# Substitutions in a nanobody against a DUF3224 domain-containing protein

The target was a DUF3224 domain-containing protein.

Target sequence: MHAKSTFTVADYTPTENPGQVGDLPMIDTAASAGLAYLTKTFTGELSGRSVTWFLGALNQQTGAGSYVALEAISGEICGRSGTFNVVHGASTHGADRTDEHFRIVPDSGTGELVGISGTGTLSIDPDGTHHFDLDYRLPD

Starting nanobody (VHH), numbered sequentially along the chain: QLQLVESGGGLVQAGGSLRLSCTASGSTYLMGWFRQGPGKEREFVAVINVDDGNTRYVDSVKGRFTISRDNAKNTLYLQMNSLKSEDTAVYYCAADSQELNFFFYWGKGTRVTVSS

In silico complex, binder last:
């Protein structure tokens, strides 16, 4: 089953110390690390909103880096309402998007989305439109 | 790669105004301002979504600071009014990595000192 959607981002809230746990020392690398959260509003075959936690690192001189994200989504997929999580990430060498992964978190579904599983993609059109596309399954 | 260059910092008396500028060398999705006061961690100040112009501010600057962008000049602004001594900080321009949609590019900062 496929659901195509677009999204916009709001409420972007960055933090300085990603994953600082107690008194554990931070390690400096060539890539600046950061943690943020944000919201998304989805339009299309998925409609609704999410809250997202981002964690990433990027070398400012080269533009190379990686991120991981965890999202909690509340909305409708093709007329079915509920909530679920996705996890995704990617890398860049400055002008590309590589090492992509995107998965619906197992057993995260609620309501009409109980048992949802699958994968998806994020992409950006040349005009700046962000796409969030799901390739999902629901139990019979 | 994205380069960010801030300007417009300086010494100003409490109750005064100052406008910061930041020029960007390439395309972004989100731009924002952060600041680091003496002995403090860097904190979020304001963000603007380049596509729709939506903005968000930290509560302590709401009503006093205005973030804006000139798309033709690829320049971000922070208008700071009714300045307080607590606003004394190095102000950093930030932009997201368009490939990762996350704030990874930072300017070197511009210093703002508010005297009482």
């Amino acid at each position: 089953m496929h659901a195509k959607s677009t999204f916009t981002v709001a409420d972007y809230t960055p933090t300085e110390n990603p994953g600082q746990v107690g008194d554990l020392p931070m390690i400096d690398t060539a890539a600046s690390a950061g943690l943020a959260y944000l919201t998304k509003t989805f339009t299309g075959e998925l409609s609704g909103r999410s809250v997202t936690w981002f964690l990433g690192a990027l070398n400012q001189q080269t533009g190379a880096g990686s991120y991981v994200a965890l999202e909690a989504i509340s909305g409708e997929i093709c007329g079915r309402s509920g909530t679920f999580n996705v996890v995704h990430g990617a890398s860049t060498h400055g002008a590309d998007r590589t090492d992509e992964h995107f998965r619906i978190v197992p057993d995260s579904g609620t309501g009409e989305l109980v048992g949802i599983s699958g994968t998806g993609t994020l992409s950006i059109d040349p005009d700046g439109t962000h796409h969030f596309d799901l390739d999902y399954r629901l139990p019979d | 790669q994205l380069q960010l260059v801030e300007s417009g910092g300086g010494l100003v008396q409490a109750g005064g105004s100052l406008r910061l500028s930041c020029t960007a060398s390439g395309s972004t999705y989100l731009m924002g301002w952060f600041r680091q006061g003496p002995g403090k961690e860097r904190e979020f100040v304001a963000v603007i979504n380049v596509d729709d112009g939506n903005t968000r501010y930290v509560d302590s600057v709401k009503g006093r600071f205005t973030i804006s962008r000139d798309n033709a000049k690829n320049t971000l602004y922070l208008q700071m009014n009714s300045l307080k001594s607590e606003d004394t900080a190095v102000y950093y321009c930030a932009a997201d990595s368009q490939e990762l949609n996350f704030f990874f590019y930072w300017g070197k900062g511009t210093r703002v000192t508010v005297s009482s």

Every structure and binding outcome described here was computed, and none was measured.

## 1. Threonine at position 29

Threonine in place of Tyr29, in the nanobody's first complementarity-determining region (CDR1), left predicted affinity essentially unchanged. Tyrosine had hydrogen-bonded to the backbone of target Val9 and rested against Val9 and His130, whereas threonine only grazed His130. The tyrosine contacts therefore seemed dispensable. The starting nanobody remained the template, the best design so far and the basis for the next.

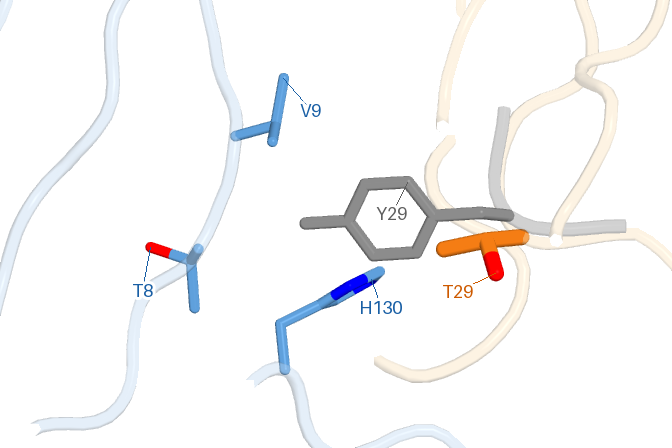
Threonine (orange) in place of Tyr29 (gray), with target Thr8, Val9 and His130 in blue. Only one of the repeated predictions is pictured each time, with dashes for its possible hydrogen bonds; only those that persist from model to model count as bonds in the text.

## 2. Glycine at position 100

Glycine in place of Leu100, in CDR3, was predicted to destabilize the complex. Leucine had lain across two target strands, covering Gly65 to Tyr67 and Ala90 to Thr92. The variant could not be placed reliably on the target, but removing the side chain probably sacrificed this packing and loosened the loop.

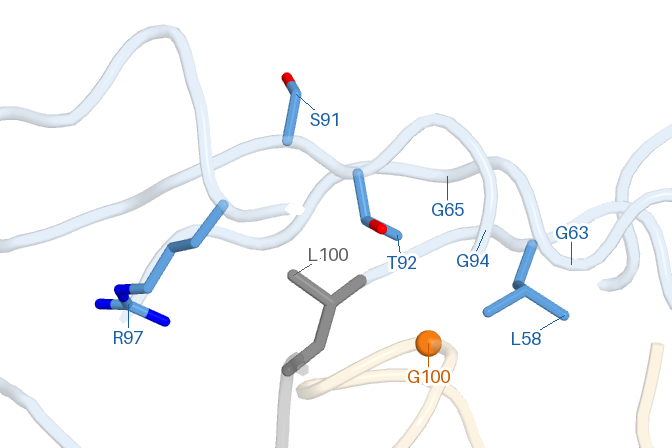
Glycine in place of Leu100, overlaid on the template's pose, near target Gly65, Ser91 and Thr92.

## 3. Glutamate at position 102

Computed binding went down with glutamate in place of Phe102 in CDR3. The ring had contacted target Gly34 and Phe54, and the variant gave no dependable binding pose. A carboxylate is costly to remove from water, and this nonpolar patch presumably offered little in return.

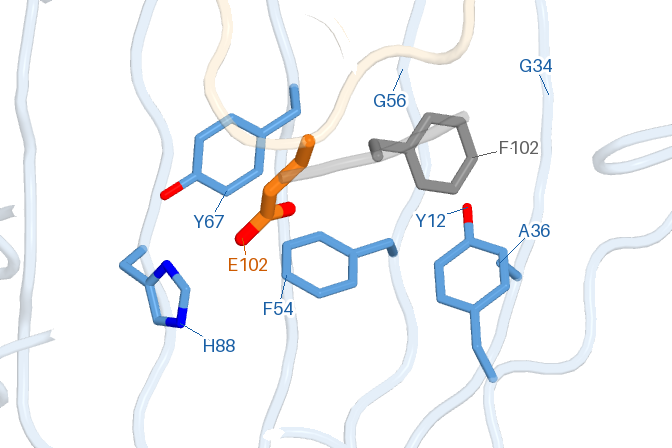
Glutamate in place of Phe102, overlaid on the template's pose, near target Gly34 and Phe54.

## 4. Leucine at position 103

With leucine in place of Phe103 in CDR3, predicted affinity increased greatly. Phenylalanine had leaned on Tyr12 in a target loop, while leucine settled onto a strand, against Phe54, Gly56, Ala57 and Leu58. The smaller, branched side chain probably fitted a hydrophobic surface that the rigid ring could not. Nanobody Glu99 lost contact with target Thr92, and nanobody Leu100 with target Gly65. This design became the template.

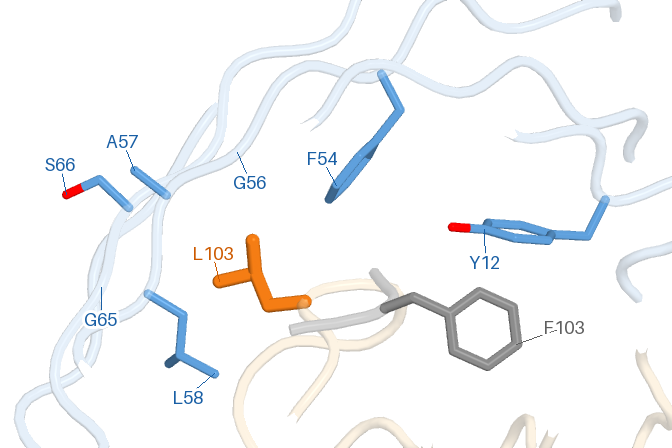
Leucine in place of Phe103, with target Tyr12, Phe54, Gly56, Ala57 and Leu58.

## 5. Histidine at position 100

Histidine in place of Leu100 was predicted to destabilize the complex severely. Where leucine had spanned two target strands, histidine met only Thr92 and Gly94. The nanobody also shifted, and among other changes its Arg56 parted from target Asp11. A flat, polar ring apparently suited this site poorly.

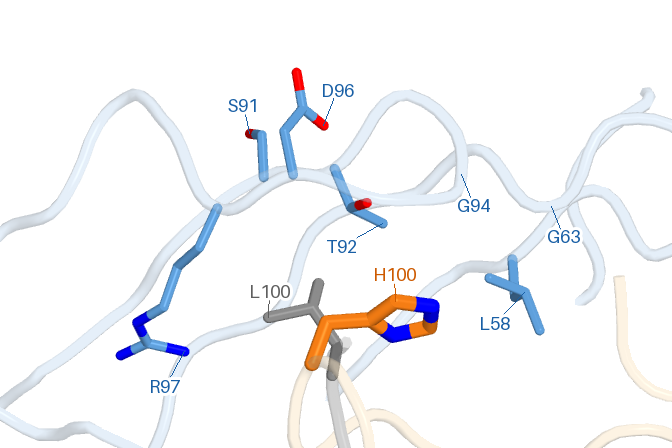
Histidine in place of Leu100, with target Ser91, Thr92 and Gly94.

## 6. Leucine at position 101

Leucine in place of Asn101, in CDR3, made little difference to computed binding. A hydrogen bond to target His130 gave way to packing against the same residue, perhaps an even exchange. Nanobody Leu103 also lost contact with target Leu58. The substitution was not kept.

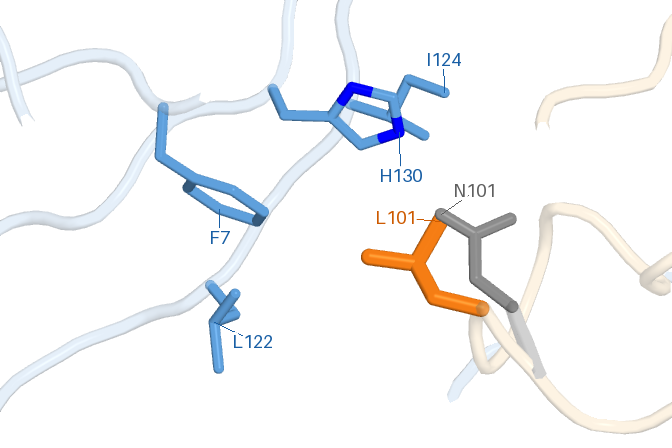
Leucine in place of Asn101, with target Phe7, Leu122, Ile124 and His130.

## 7. Lysine at position 54

Predicted affinity held steady with lysine in place of Asn54 in CDR2. Both side chains merely brushed target Ala10, suggesting a peripheral position. Elsewhere, nanobody Arg56 gained a salt bridge to target Asp11 and framework residues made new contacts, while nanobody Gln1 lost its hold on target Gln61 and Thr62. The template stayed as it was.

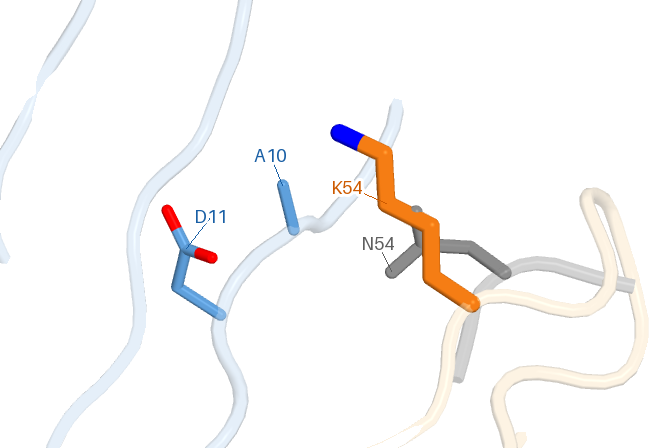
Lysine in place of Asn54, with target Ala10 and Asp11.

## 8. Glycine at position 100

Glycine in place of Leu100, now on the Leu103 template, decreased predicted affinity. Leucine's packing across the two strands disappeared, leaving glycine in faint contact with target Ile124 and His130. The neighboring nanobody Asn101 also lost its hydrogen bond to His130, so leucine may have helped to position the loop as well as to cover the target.

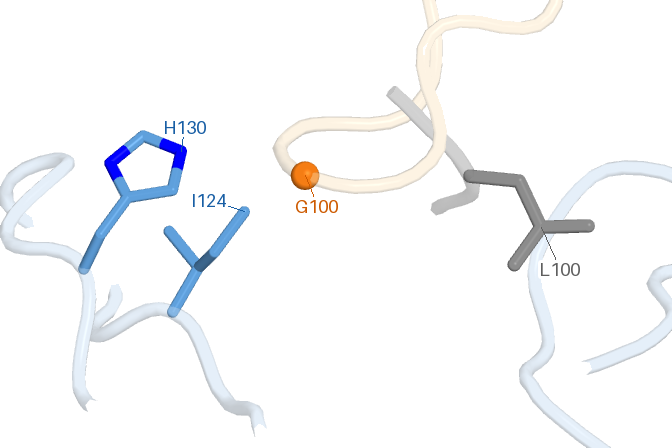
Glycine in place of Leu100, with the template overlaid on the new pose, near target Ile124 and His130.

## 9. Tyrosine at position 56

With tyrosine in place of Arg56, at the edge of CDR2, computed binding went down. Arginine had lain against target Asp11 and Thr13 and hydrogen-bonded to Thr13, but tyrosine kept only the packing with Thr13. Nanobody Leu103 also slipped off target Leu58. The stiff ring may have been hard to accommodate beside this polar loop.

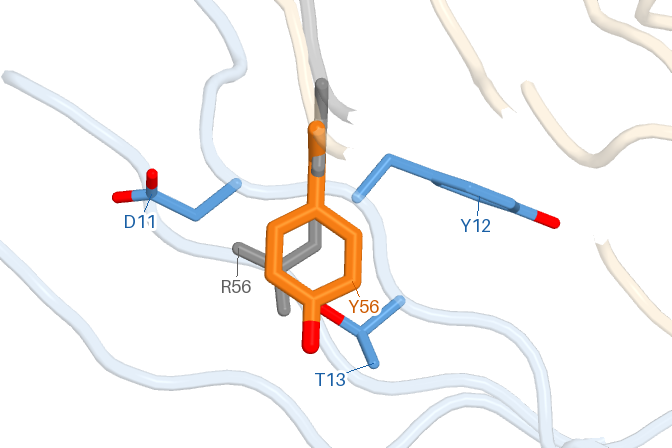
Tyrosine in place of Arg56, with target Asp11, Tyr12 and Thr13.

## 10. Phenylalanine at position 101

Phenylalanine in place of Asn101 was predicted neither to stabilize nor to destabilize the complex. The ring gave up the hydrogen bond to target His130 and instead lay against Arg97, Ile124 and His130. This broader contact brought no evident advantage, and the template kept asparagine.

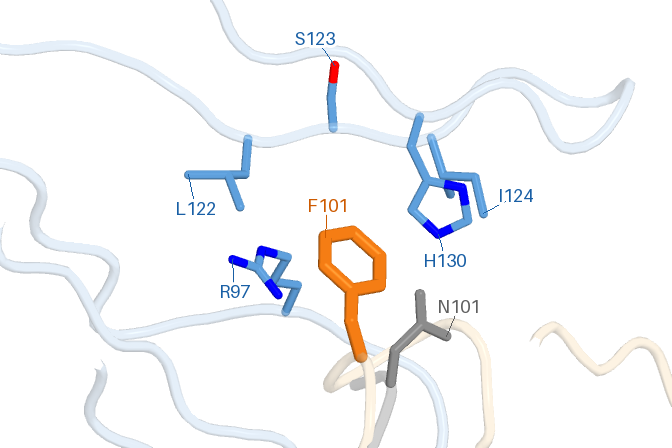
Phenylalanine in place of Asn101, with target Arg97, Ile124 and His130.

## 11. Serine at position 56

Computed binding stayed level with serine in place of Arg56, and the template was retained. Serine scarcely reached target Asp11 and Tyr12, and arginine's packing and hydrogen bond to Thr13 were gone. Since these could be spared, the penalty for tyrosine in design 9 more likely came from adding the ring than from losing arginine.

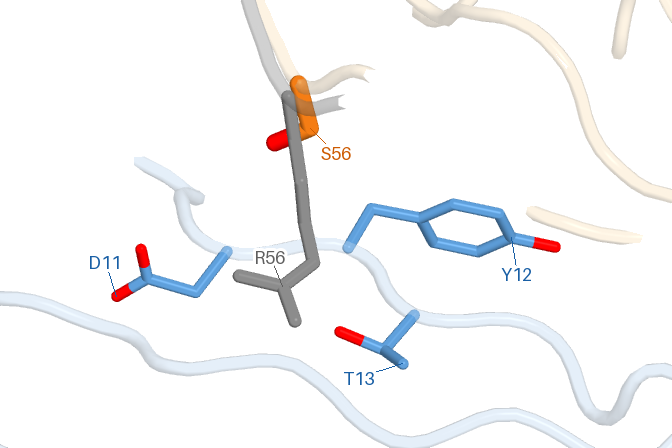
Serine in place of Arg56, with target Asp11, Tyr12 and Thr13.

## 12. Glycine at position 105

Predicted affinity decreased with glycine in place of Tyr105, at the end of CDR3. Tyrosine had covered target Leu58 and Gly63, whereas glycine made only glancing contact with Leu58 and Gln60. Exposed hydrophobic surface and a more flexible backbone could both have contributed.

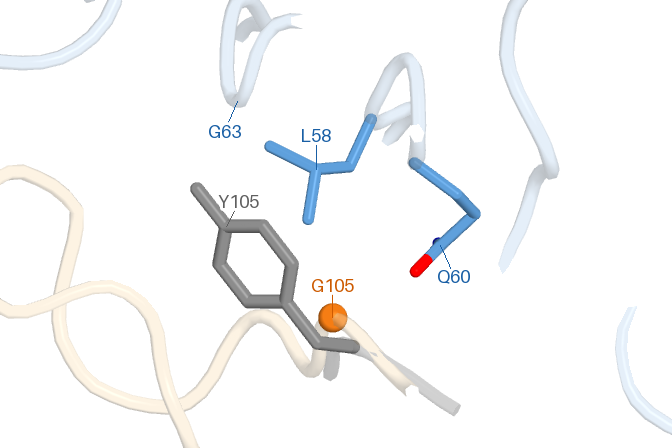
Glycine in place of Tyr105, with target Leu58, Gln60 and Gly63.

## 13. Glycine at position 51

Glycine in place of Asp51, in CDR2, had no appreciable effect on computed binding and was not carried forward. Aspartate had only skimmed target Gly128, and glycine made no consistent contact. This side chain apparently had little to lose at the interface.

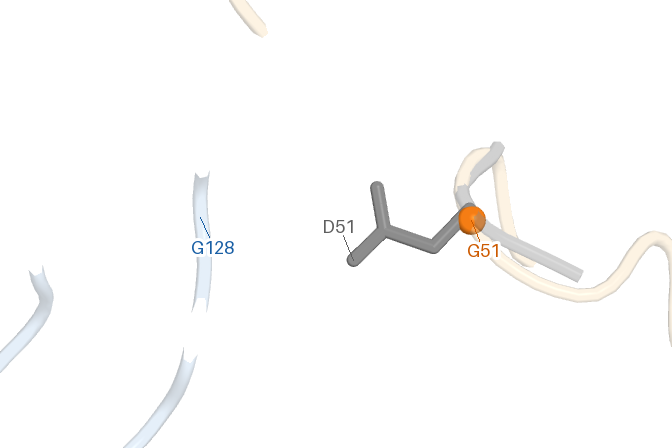
Glycine in place of Asp51, with target Gly128.

## 14. Valine at position 100

Valine in place of Leu100 left the predicted stability of the complex about the same, so the template kept leucine. Valine retained only the contact with target Thr92, but nanobody Leu103 extended its packing to target Gly65 and Ser66, possibly compensating. Set beside glycine and histidine, valine suggested that an aliphatic side chain mattered more here than leucine's full reach.

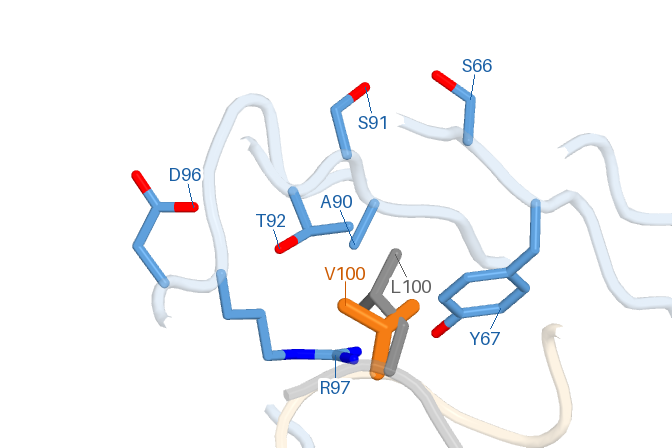
Valine in place of Leu100, with target Ser66, Tyr67, Ala90, Ser91 and Thr92.

## 15. Lysine at position 30

Computed binding went down sharply with lysine in place of Leu30 in CDR1. Leucine had rested against target Tyr12, and the variant's position on the target was uncertain. A likely cause was the cost of burying a charge where a nonpolar side chain had met the aromatic residue.

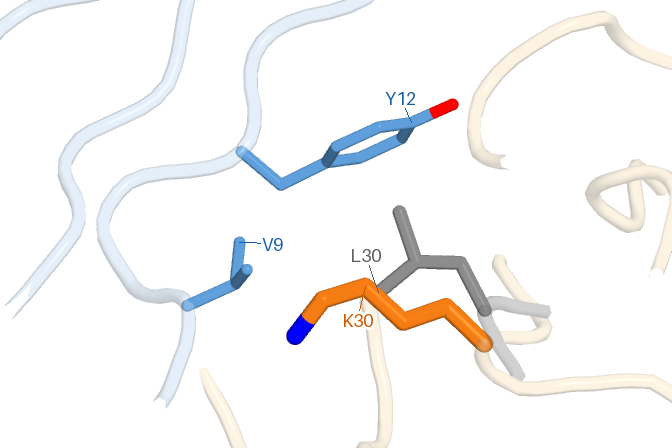
Lysine in place of Leu30, with target Val9 and Tyr12.

## 16. Tryptophan at position 103

Tryptophan in place of Leu103 was predicted to destabilize the complex greatly. Leucine had fitted against target Phe54, Gly56, Ala57 and Leu58, but no reliable arrangement emerged for tryptophan. Phenylalanine had also fared much worse than leucine, suggesting that the site had too little room for a bulky aromatic group.

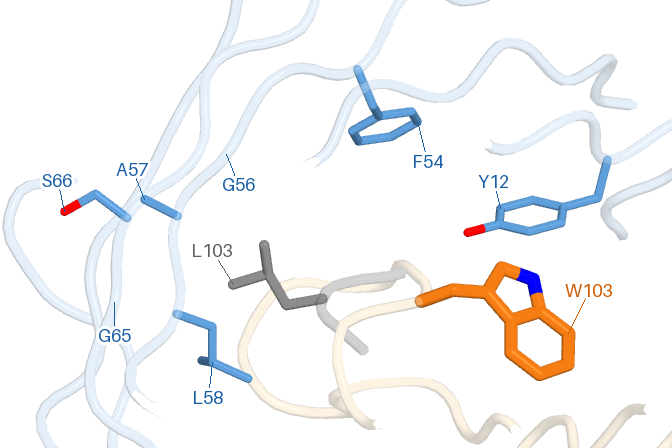
Tryptophan in place of Leu103, with target Phe54, Gly56, Ala57 and Leu58.

## 17. Aspartate at position 101

With aspartate in place of Asn101, predicted affinity hardly moved, and the template was unchanged. Aspartate preserved the hydrogen bond to target His130 and added packing against it. Amide, acidic, aliphatic and aromatic side chains had thus all served about equally well here.

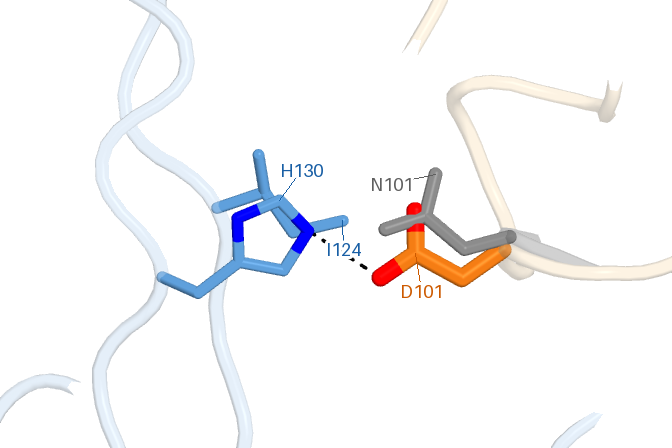
Aspartate in place of Asn101, with target Ile124 and His130.

## 18. Threonine at position 29

On the Leu103 template, threonine in place of Tyr29 was predicted to stabilize the complex, and it was kept. Tyrosine's contacts with target Val9 were lost, but threonine both packed against target His130 and hydrogen-bonded to it. Nanobody Gln98 gained contact with target Ile124, while nanobody Gln1 lost hydrogen bonds to target Gln61 and Thr62.

The same substitution had been neutral in design 1, where threonine hardly reached His130. The two backgrounds differed only at position 103, so leucine there may have seated the nanobody in a way that brought the short side chain within range.

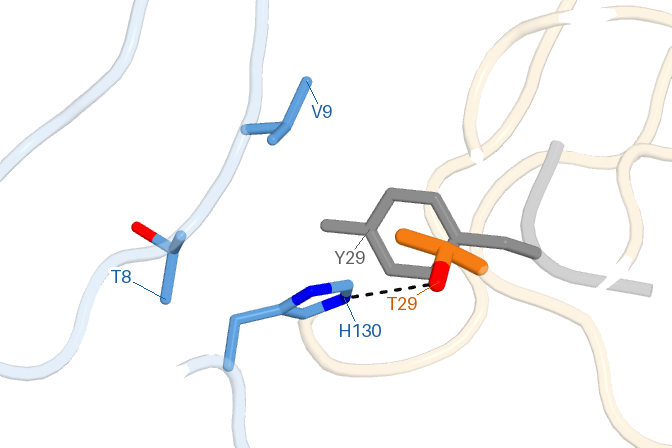
Threonine in place of Tyr29, with target Thr8, Val9 and His130.

## What the predictions favored

Design 18 was the best overall. It carried leucine in place of Phe103 and threonine in place of Tyr29, and its predicted affinity was far above that of the starting nanobody, although its interface was modelled with only moderate confidence.

Final sequence: QLQLVESGGGLVQAGGSLRLSCTASGSTTLMGWFRQGPGKEREFVAVINVDDGNTRYVDSVKGRFTISRDNAKNTLYLQMNSLKSEDTAVYYCAADSQELNFLFYWGKGTRVTVSS

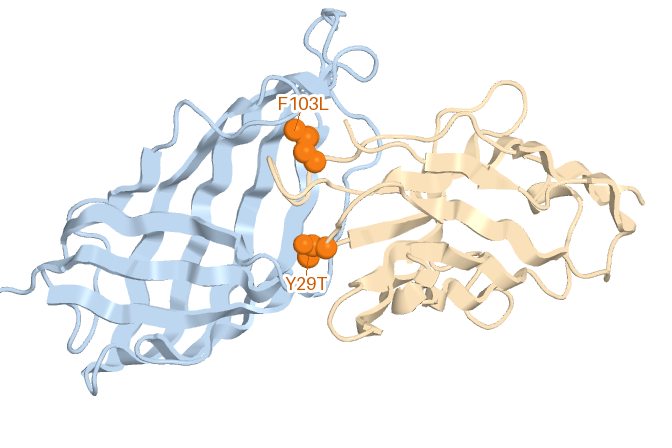
The final complex, with the target pale blue, the nanobody pale orange and its substituted side chains, Thr29 and Leu103, as orange spheres.

The predictions favored hydrophobic CDR3 side chains sized to fit the target's strands. Leucine served best at nanobody position 103, against target Phe54 and Gly56 to Leu58, and either leucine or valine suited position 100, beside target Thr92. Nanobody Phe102 against target Phe54, Tyr105 against target Leu58 and, in CDR1, Leu30 against target Tyr12 were also worth keeping, although each was compared with only one alternative. With Leu103 present, the small, hydrogen-bonding threonine was preferred at position 29, next to target His130.

Nanobody positions 51, 54 and 101 tolerated the substitutions tried, and position 56 accepted serine, so gaining or losing a contact did not by itself change computed binding. The predictions argued against a charge at position 30 or 102, glycine at 100 or 105, histidine at 100, tyrosine at 56 and a bulky aromatic ring at 103.